Substitutions in an antibody Fv directed at Mini-ribonuclease 3

The target was Mini-ribonuclease 3 from Clostridiaceae: MEFNLLKSSFTKQEAKNLNPLVLAFVGDAIYEVFIRTYIVNENRNMHVHKLHIEVVSFVKAHAQSEFIKELLKDLNEEELSIYKRGRNSKSGTVPKNADLCEYRSATGFEALFGYLYLTEQNDRINYFINRIIKIKIGE

The starting Fv, numbered sequentially along each chain, was: VH: QVQLQESGPGLVEPSGTLSLTCAVSGGSIDSDYFWTWVRQTPGTGLEWIGEISVDENTFYNPSLKSRVTISVDKSKNQFSLKLSSVIAADTAAYYCARWDGIVGGLDYWGQGTLVTVSS VL: DIQMTQSPSSLSASVGDRVSITCRASQNIRKRLNWYQQKPGKAPKLLINAATNLQSGVPSRVSGSGSGTDFTLTISSLQSEDFATYYCQQYYRLPFTFGQGTKVEIK

All structures and binding outcomes described here were predicted by computation, and none was measured in an experiment.

The first design carried VL R93Q, which was predicted to be harmless but no improvement. Arginine had rested against target K96 and N97 and hydrogen-bonded to the K96 backbone. Glutamine gave up the packing but bonded to the backbones of both K96 and A98. Gains and losses here and elsewhere apparently balanced, and the starting Fv remained the reference.

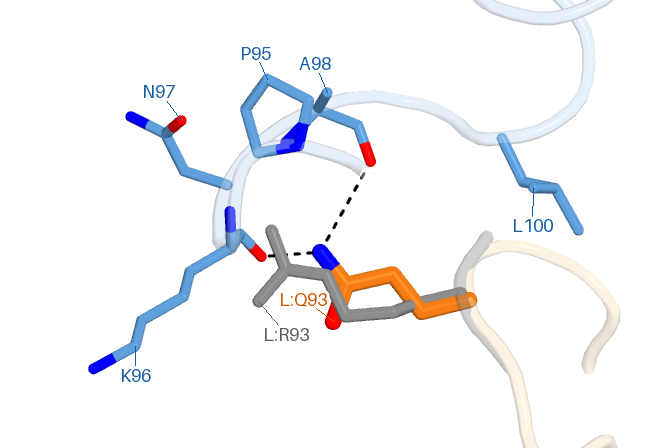
VL R93Q beside target K96, N97 and A98, with the old side chain in gray, the new one in orange and target residues in blue. In every panel, a dashed line is a polar contact in that particular model; a bond that most other predictions lack is treated as absent in the text.

With VH D55E, predicted binding was stronger. The aspartate in CDR-H2 had scarcely reached target R85, whereas glutamate lay against that arginine and formed a hydrogen bond with target N88. Since the charge was unchanged, the benefit probably came from the reach of one more methylene group. This design became the reference.

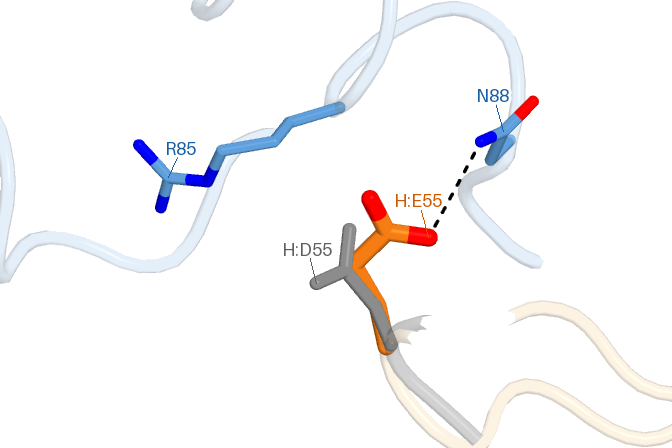
VH D55E with target R85 and N88.

VH F59I, also in CDR-H2, was predicted to be severely damaging. The phenylalanine ring had leaned on target K90, whose long hydrocarbon stem makes lysine a good partner for a flat ring. The isoleucine design could not be placed on the target with confidence, so no new contacts were available to explain the loss.

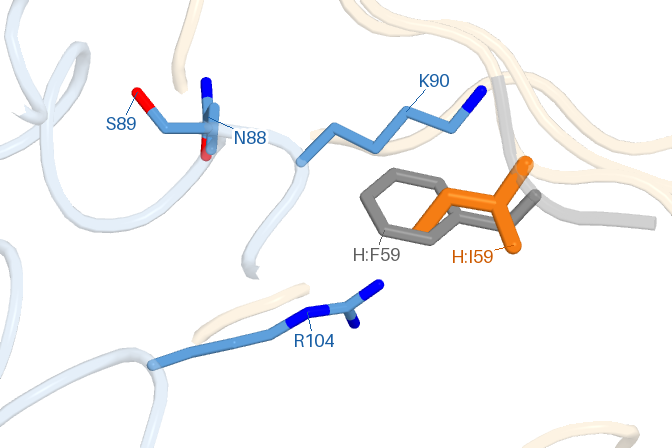
VH F59I with target N88, S89, K90 and R104.

Glutamine at the same position, VH F59Q, gave much weaker predicted binding than the reference. It still touched target K90, although VL R93 lost its packing with target K96. Contact with K90 alone seemed insufficient: the results with a branched aliphatic residue and a polar one suggested a need for a broad aromatic face.

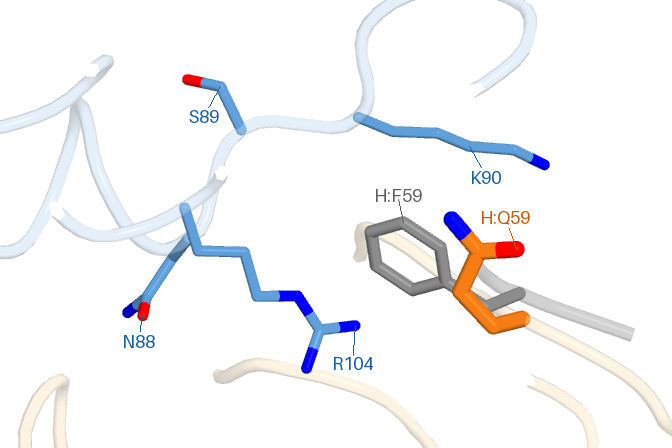
VH F59Q with target N88, S89, K90 and R104.

In CDR-H1, VH S31F was expected to hurt. Serine had contacted target K84 while its backbone hydrogen-bonded to target R87 and N88. Phenylalanine kept these interactions and also reached target R85. Around it, VH E55 traded its hydrogen bond to N88 for a salt bridge with R85, and VH S53 lost its packing with N88. The ring may have disturbed its neighbors more than the added contact repaid, and it was not retained.

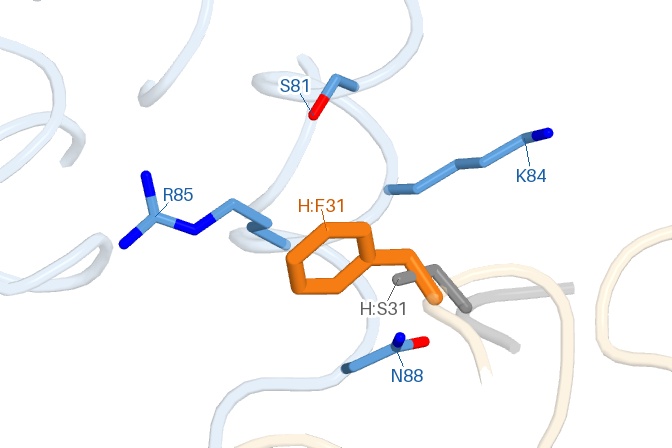
VH S31F with target S81, K84, R85 and N88.

The next design combined VH S31Y with VL R30S and was predicted to bind more weakly. Tyrosine, like phenylalanine, added contact with target R85 and preserved the backbone bonds. In CDR-L1, the arginine had formed salt bridges with target D99 and E102, whereas serine only grazed D99. Either the large ring or the lost charge pairing could have been responsible, and neither substitution was kept.

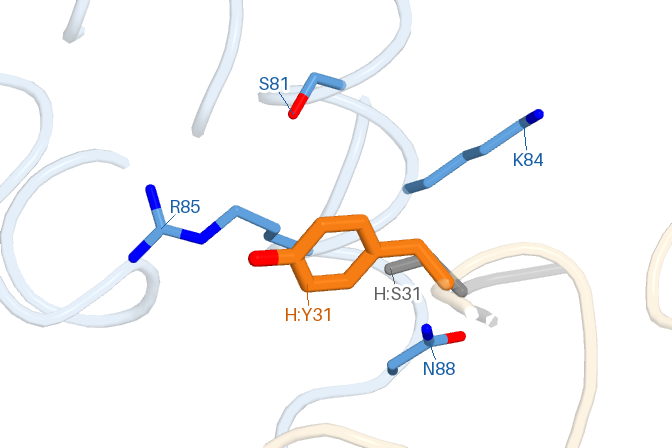
VH S31Y with target S81, K84, R85 and N88.

Together, VH S31L and VH F59W were predicted to be advantageous. Leucine spread across the helical target residues S81, K84 and R85 with the backbone bonds intact, while tryptophan covered target S89 as well as K90, consistent with an aromatic preference at VH 59. VH E55 switched from target N88 to a salt bridge with R85, and VH S53 lost its packing with N88. Both shifts had also accompanied S31F, so they could not by themselves account for either outcome. The pair joined D55E in the new reference, with the share of each unresolved.

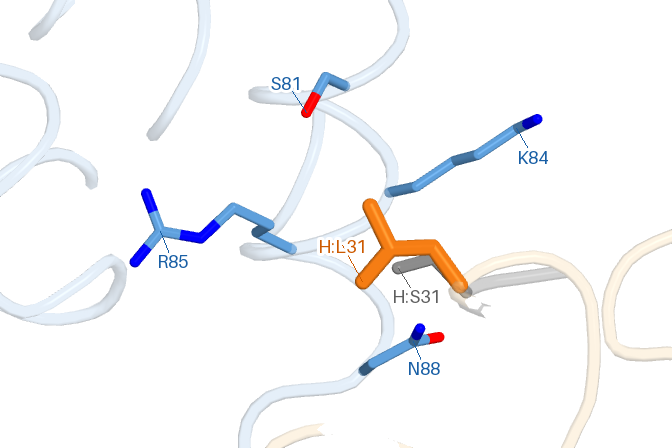
VH S31L with target S81, K84, R85 and N88.

Against this reference, VH N57R was expected to hurt badly. Asparagine had hydrogen-bonded to the backbone of target N88 and touched target K90, and arginine kept only the latter contact. A short amide probably suited the distance to that backbone, and an added positive charge may have been unwelcome beside a lysine.

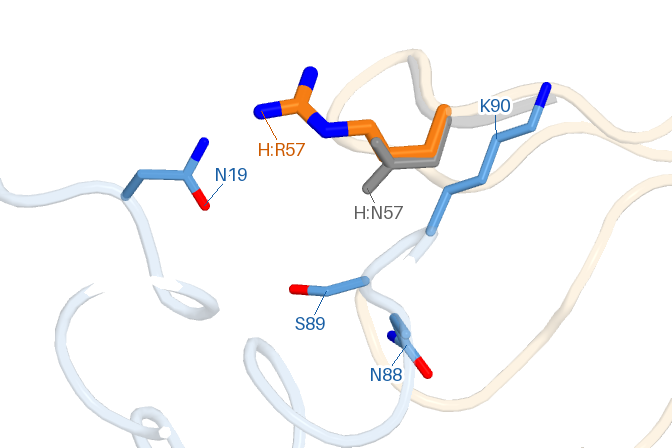
VH N57R with target N19, N88, S89 and K90.

Predicted binding was far weaker with VH E55Y. The substitution removed the carboxylate that had paired with target R85, a plausible cost on this basic surface. The tyrosine design yielded no reliable bound structure, however, so what the ring itself did remained unknown.

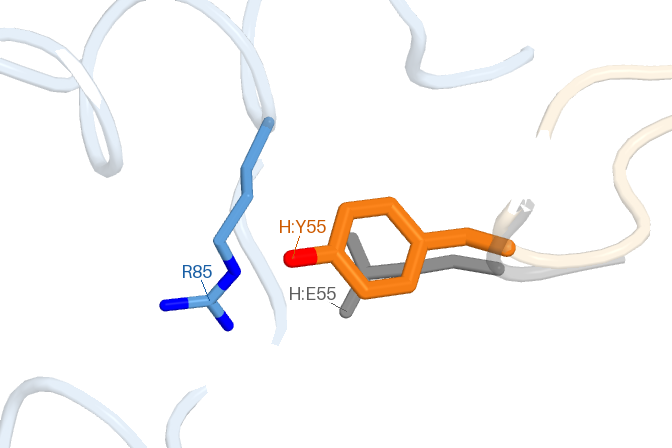
VH E55Y with target R85.

The charge reversal VL R32D was predicted to be harmful. Arginine had lain against target D99 and C101 and formed a salt bridge with D99. Aspartate instead put a negative charge close to that same acid. The likely repulsion seemed to spread, as VL R30 lost its own bridge to D99 and VL Y92 lost contacts with target N97 and A98. New backbone hydrogen bonds made by VL R93 evidently did not compensate.

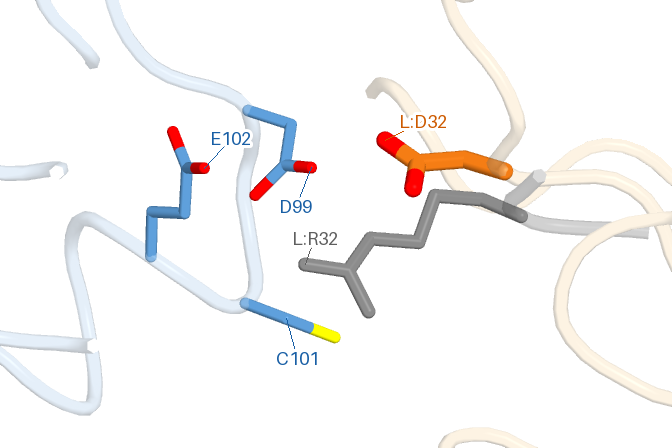
VL R32D with target D99, C101 and E102.

Pairing the reversion VH L31S with VL Y91I weakened predicted binding. Serine gave up leucine's contacts with target S81 and R85, and VH E55 exchanged its salt bridge for the earlier hydrogen bond to target N88. In CDR-L3, tyrosine had touched target C101, but isoleucine found no lasting contact. Both sites lost packing, so the design did not isolate the value of either original residue.

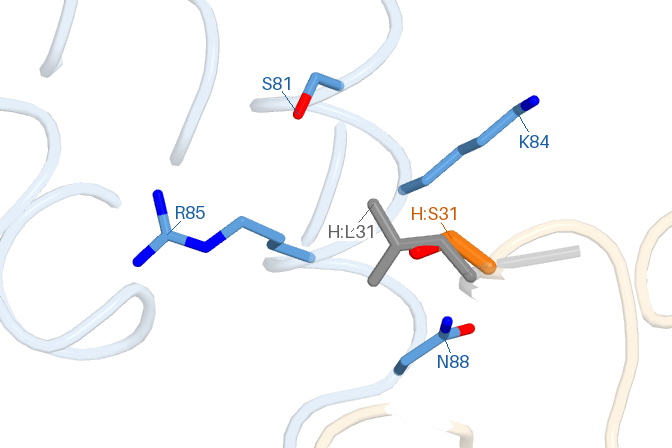
VH L31S with target S81, K84, R85 and N88.

VH G101W, in CDR-H3, was predicted to be helpful. Glycine had made only marginal contact with target R87, whereas tryptophan settled against target R87, C101 and R104. VH W59 also gained contact with R104, although VH D32 lost a backbone hydrogen bond to R87. The indole probably filled unused space, where the flat guanidinium groups and hydrocarbon stems of arginines offered suitable partners. This design became the reference.

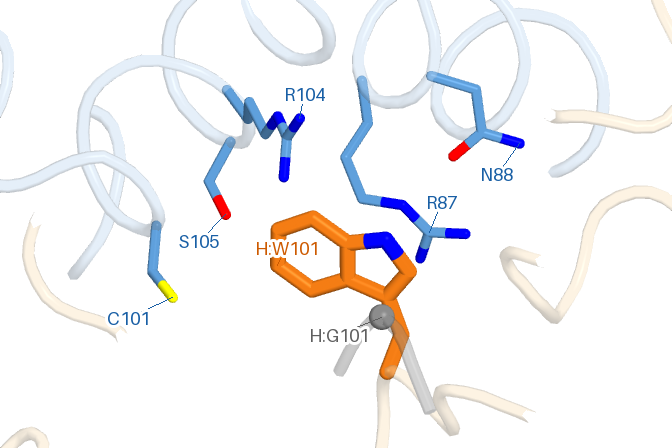
VH G101W with target R87, C101 and R104.

The double substitution VH S53Y and VH E55Q was predicted to be highly damaging. Tyrosine gained packing and a hydrogen bond with target N88, which serine had hardly reached. Neutral glutamine, however, lost the salt bridge to target R85 and held no stable contact, and VH L31 lost interactions with target S81, K84 and R87. The missing charge, crowding by the ring, or both may have unseated this part of the interface.

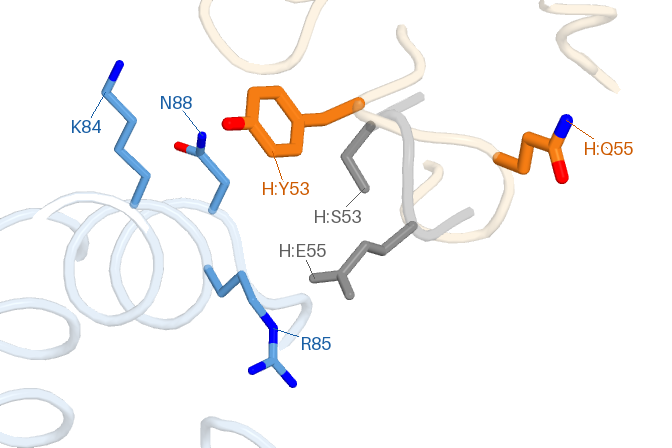
VH S53Y and VH E55Q with target K84, R85 and N88.

VH D32W was expected to hurt binding. The aspartate in CDR-H1 had formed a salt bridge with target K84, which tryptophan replaced with packing against target L80 and K84. At this lysine, a complementary charge appeared to be worth more than a larger nonpolar surface, and the aspartate was retained.

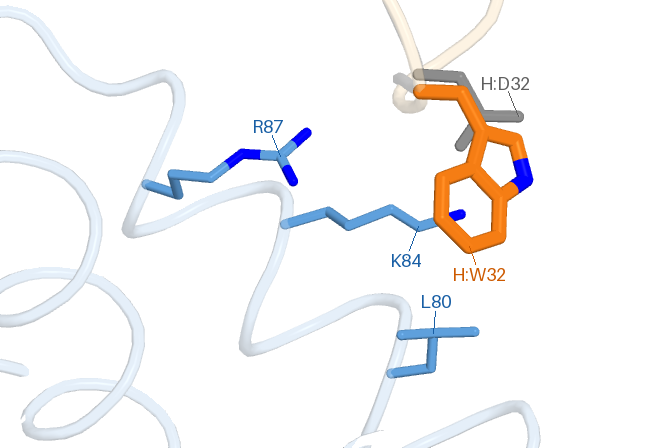
VH D32W with target L80, K84 and R87.

VL Y92K was predicted to be tolerated, with binding about unchanged. Lysine lost the tyrosine's contact with target A98 but preserved the packing with D99, the hydrogen bond to the N97 backbone and the main-chain bond with L100. The ring thus seemed dispensable for holding this target loop. The reference stayed as it was.

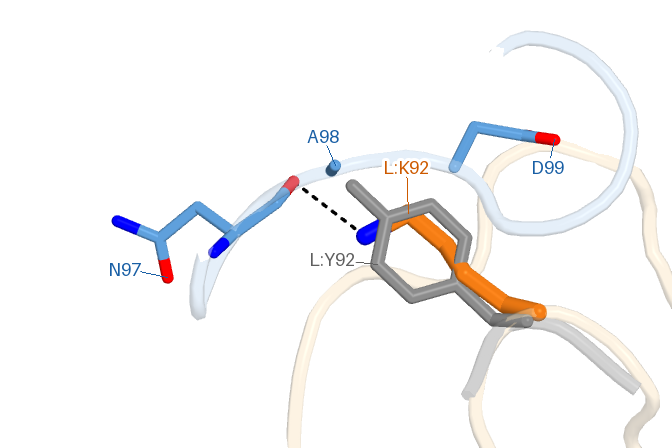
VL Y92K with target N97, A98 and D99.

The best design overall carried VH S31L, D55E, F59W and G101W with an unaltered VL. Its interface was modelled with confidence, and its predicted binding was much stronger than that of the starting Fv.

Its sequence was: VH: QVQLQESGPGLVEPSGTLSLTCAVSGGSIDLDYFWTWVRQTPGTGLEWIGEISVEENTWYNPSLKSRVTISVDKSKNQFSLKLSSVIAADTAAYYCARWDWIVGGLDYWGQGTLVTVSS VL: DIQMTQSPSSLSASVGDRVSITCRASQNIRKRLNWYQQKPGKAPKLLINAATNLQSGVPSRVSGSGSGTDFTLTISSLQSEDFATYYCQQYYRLPFTFGQGTKVEIK

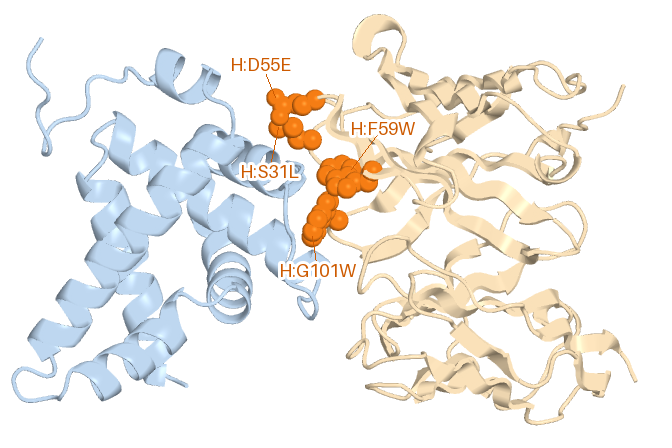
The whole final complex, with the target in pale blue, the binder in pale orange and the side chains that differ from the start as orange spheres.

Taken together, the predictions favored a binder that matched two oppositely charged regions of the target. Acidic VH D32, E55 and E51 met target K84, R85 and R104, respectively, with glutamate preferred to aspartate at VH 55. Basic VL R30 and R32 faced the acidic patch of target D99 and E102. The favored packing came from tryptophan at VH 101, an aromatic ring at VH 59 and, in company with that tryptophan at 59, leucine at VH 31. The short amide of VH N57 bonded to the target backbone. VH F34, E51 and T58 and VL L94 and F96 also made contacts but were never varied, while VL 92 and 93 each accepted a substitution that preserved their hydrogen bonds to the target backbone.

The predictions disfavored removing or reversing the paired charges, losing the ring at VH 59 and placing arginine at VH 57. They also argued against aromatic residues at VH 31, 32 and 55 and, less certainly because other substitutions came with them, against tyrosine at VH 53 and isoleucine at VL 91. Added bulk was expected to help where it filled open space and left the surrounding salt bridges in place.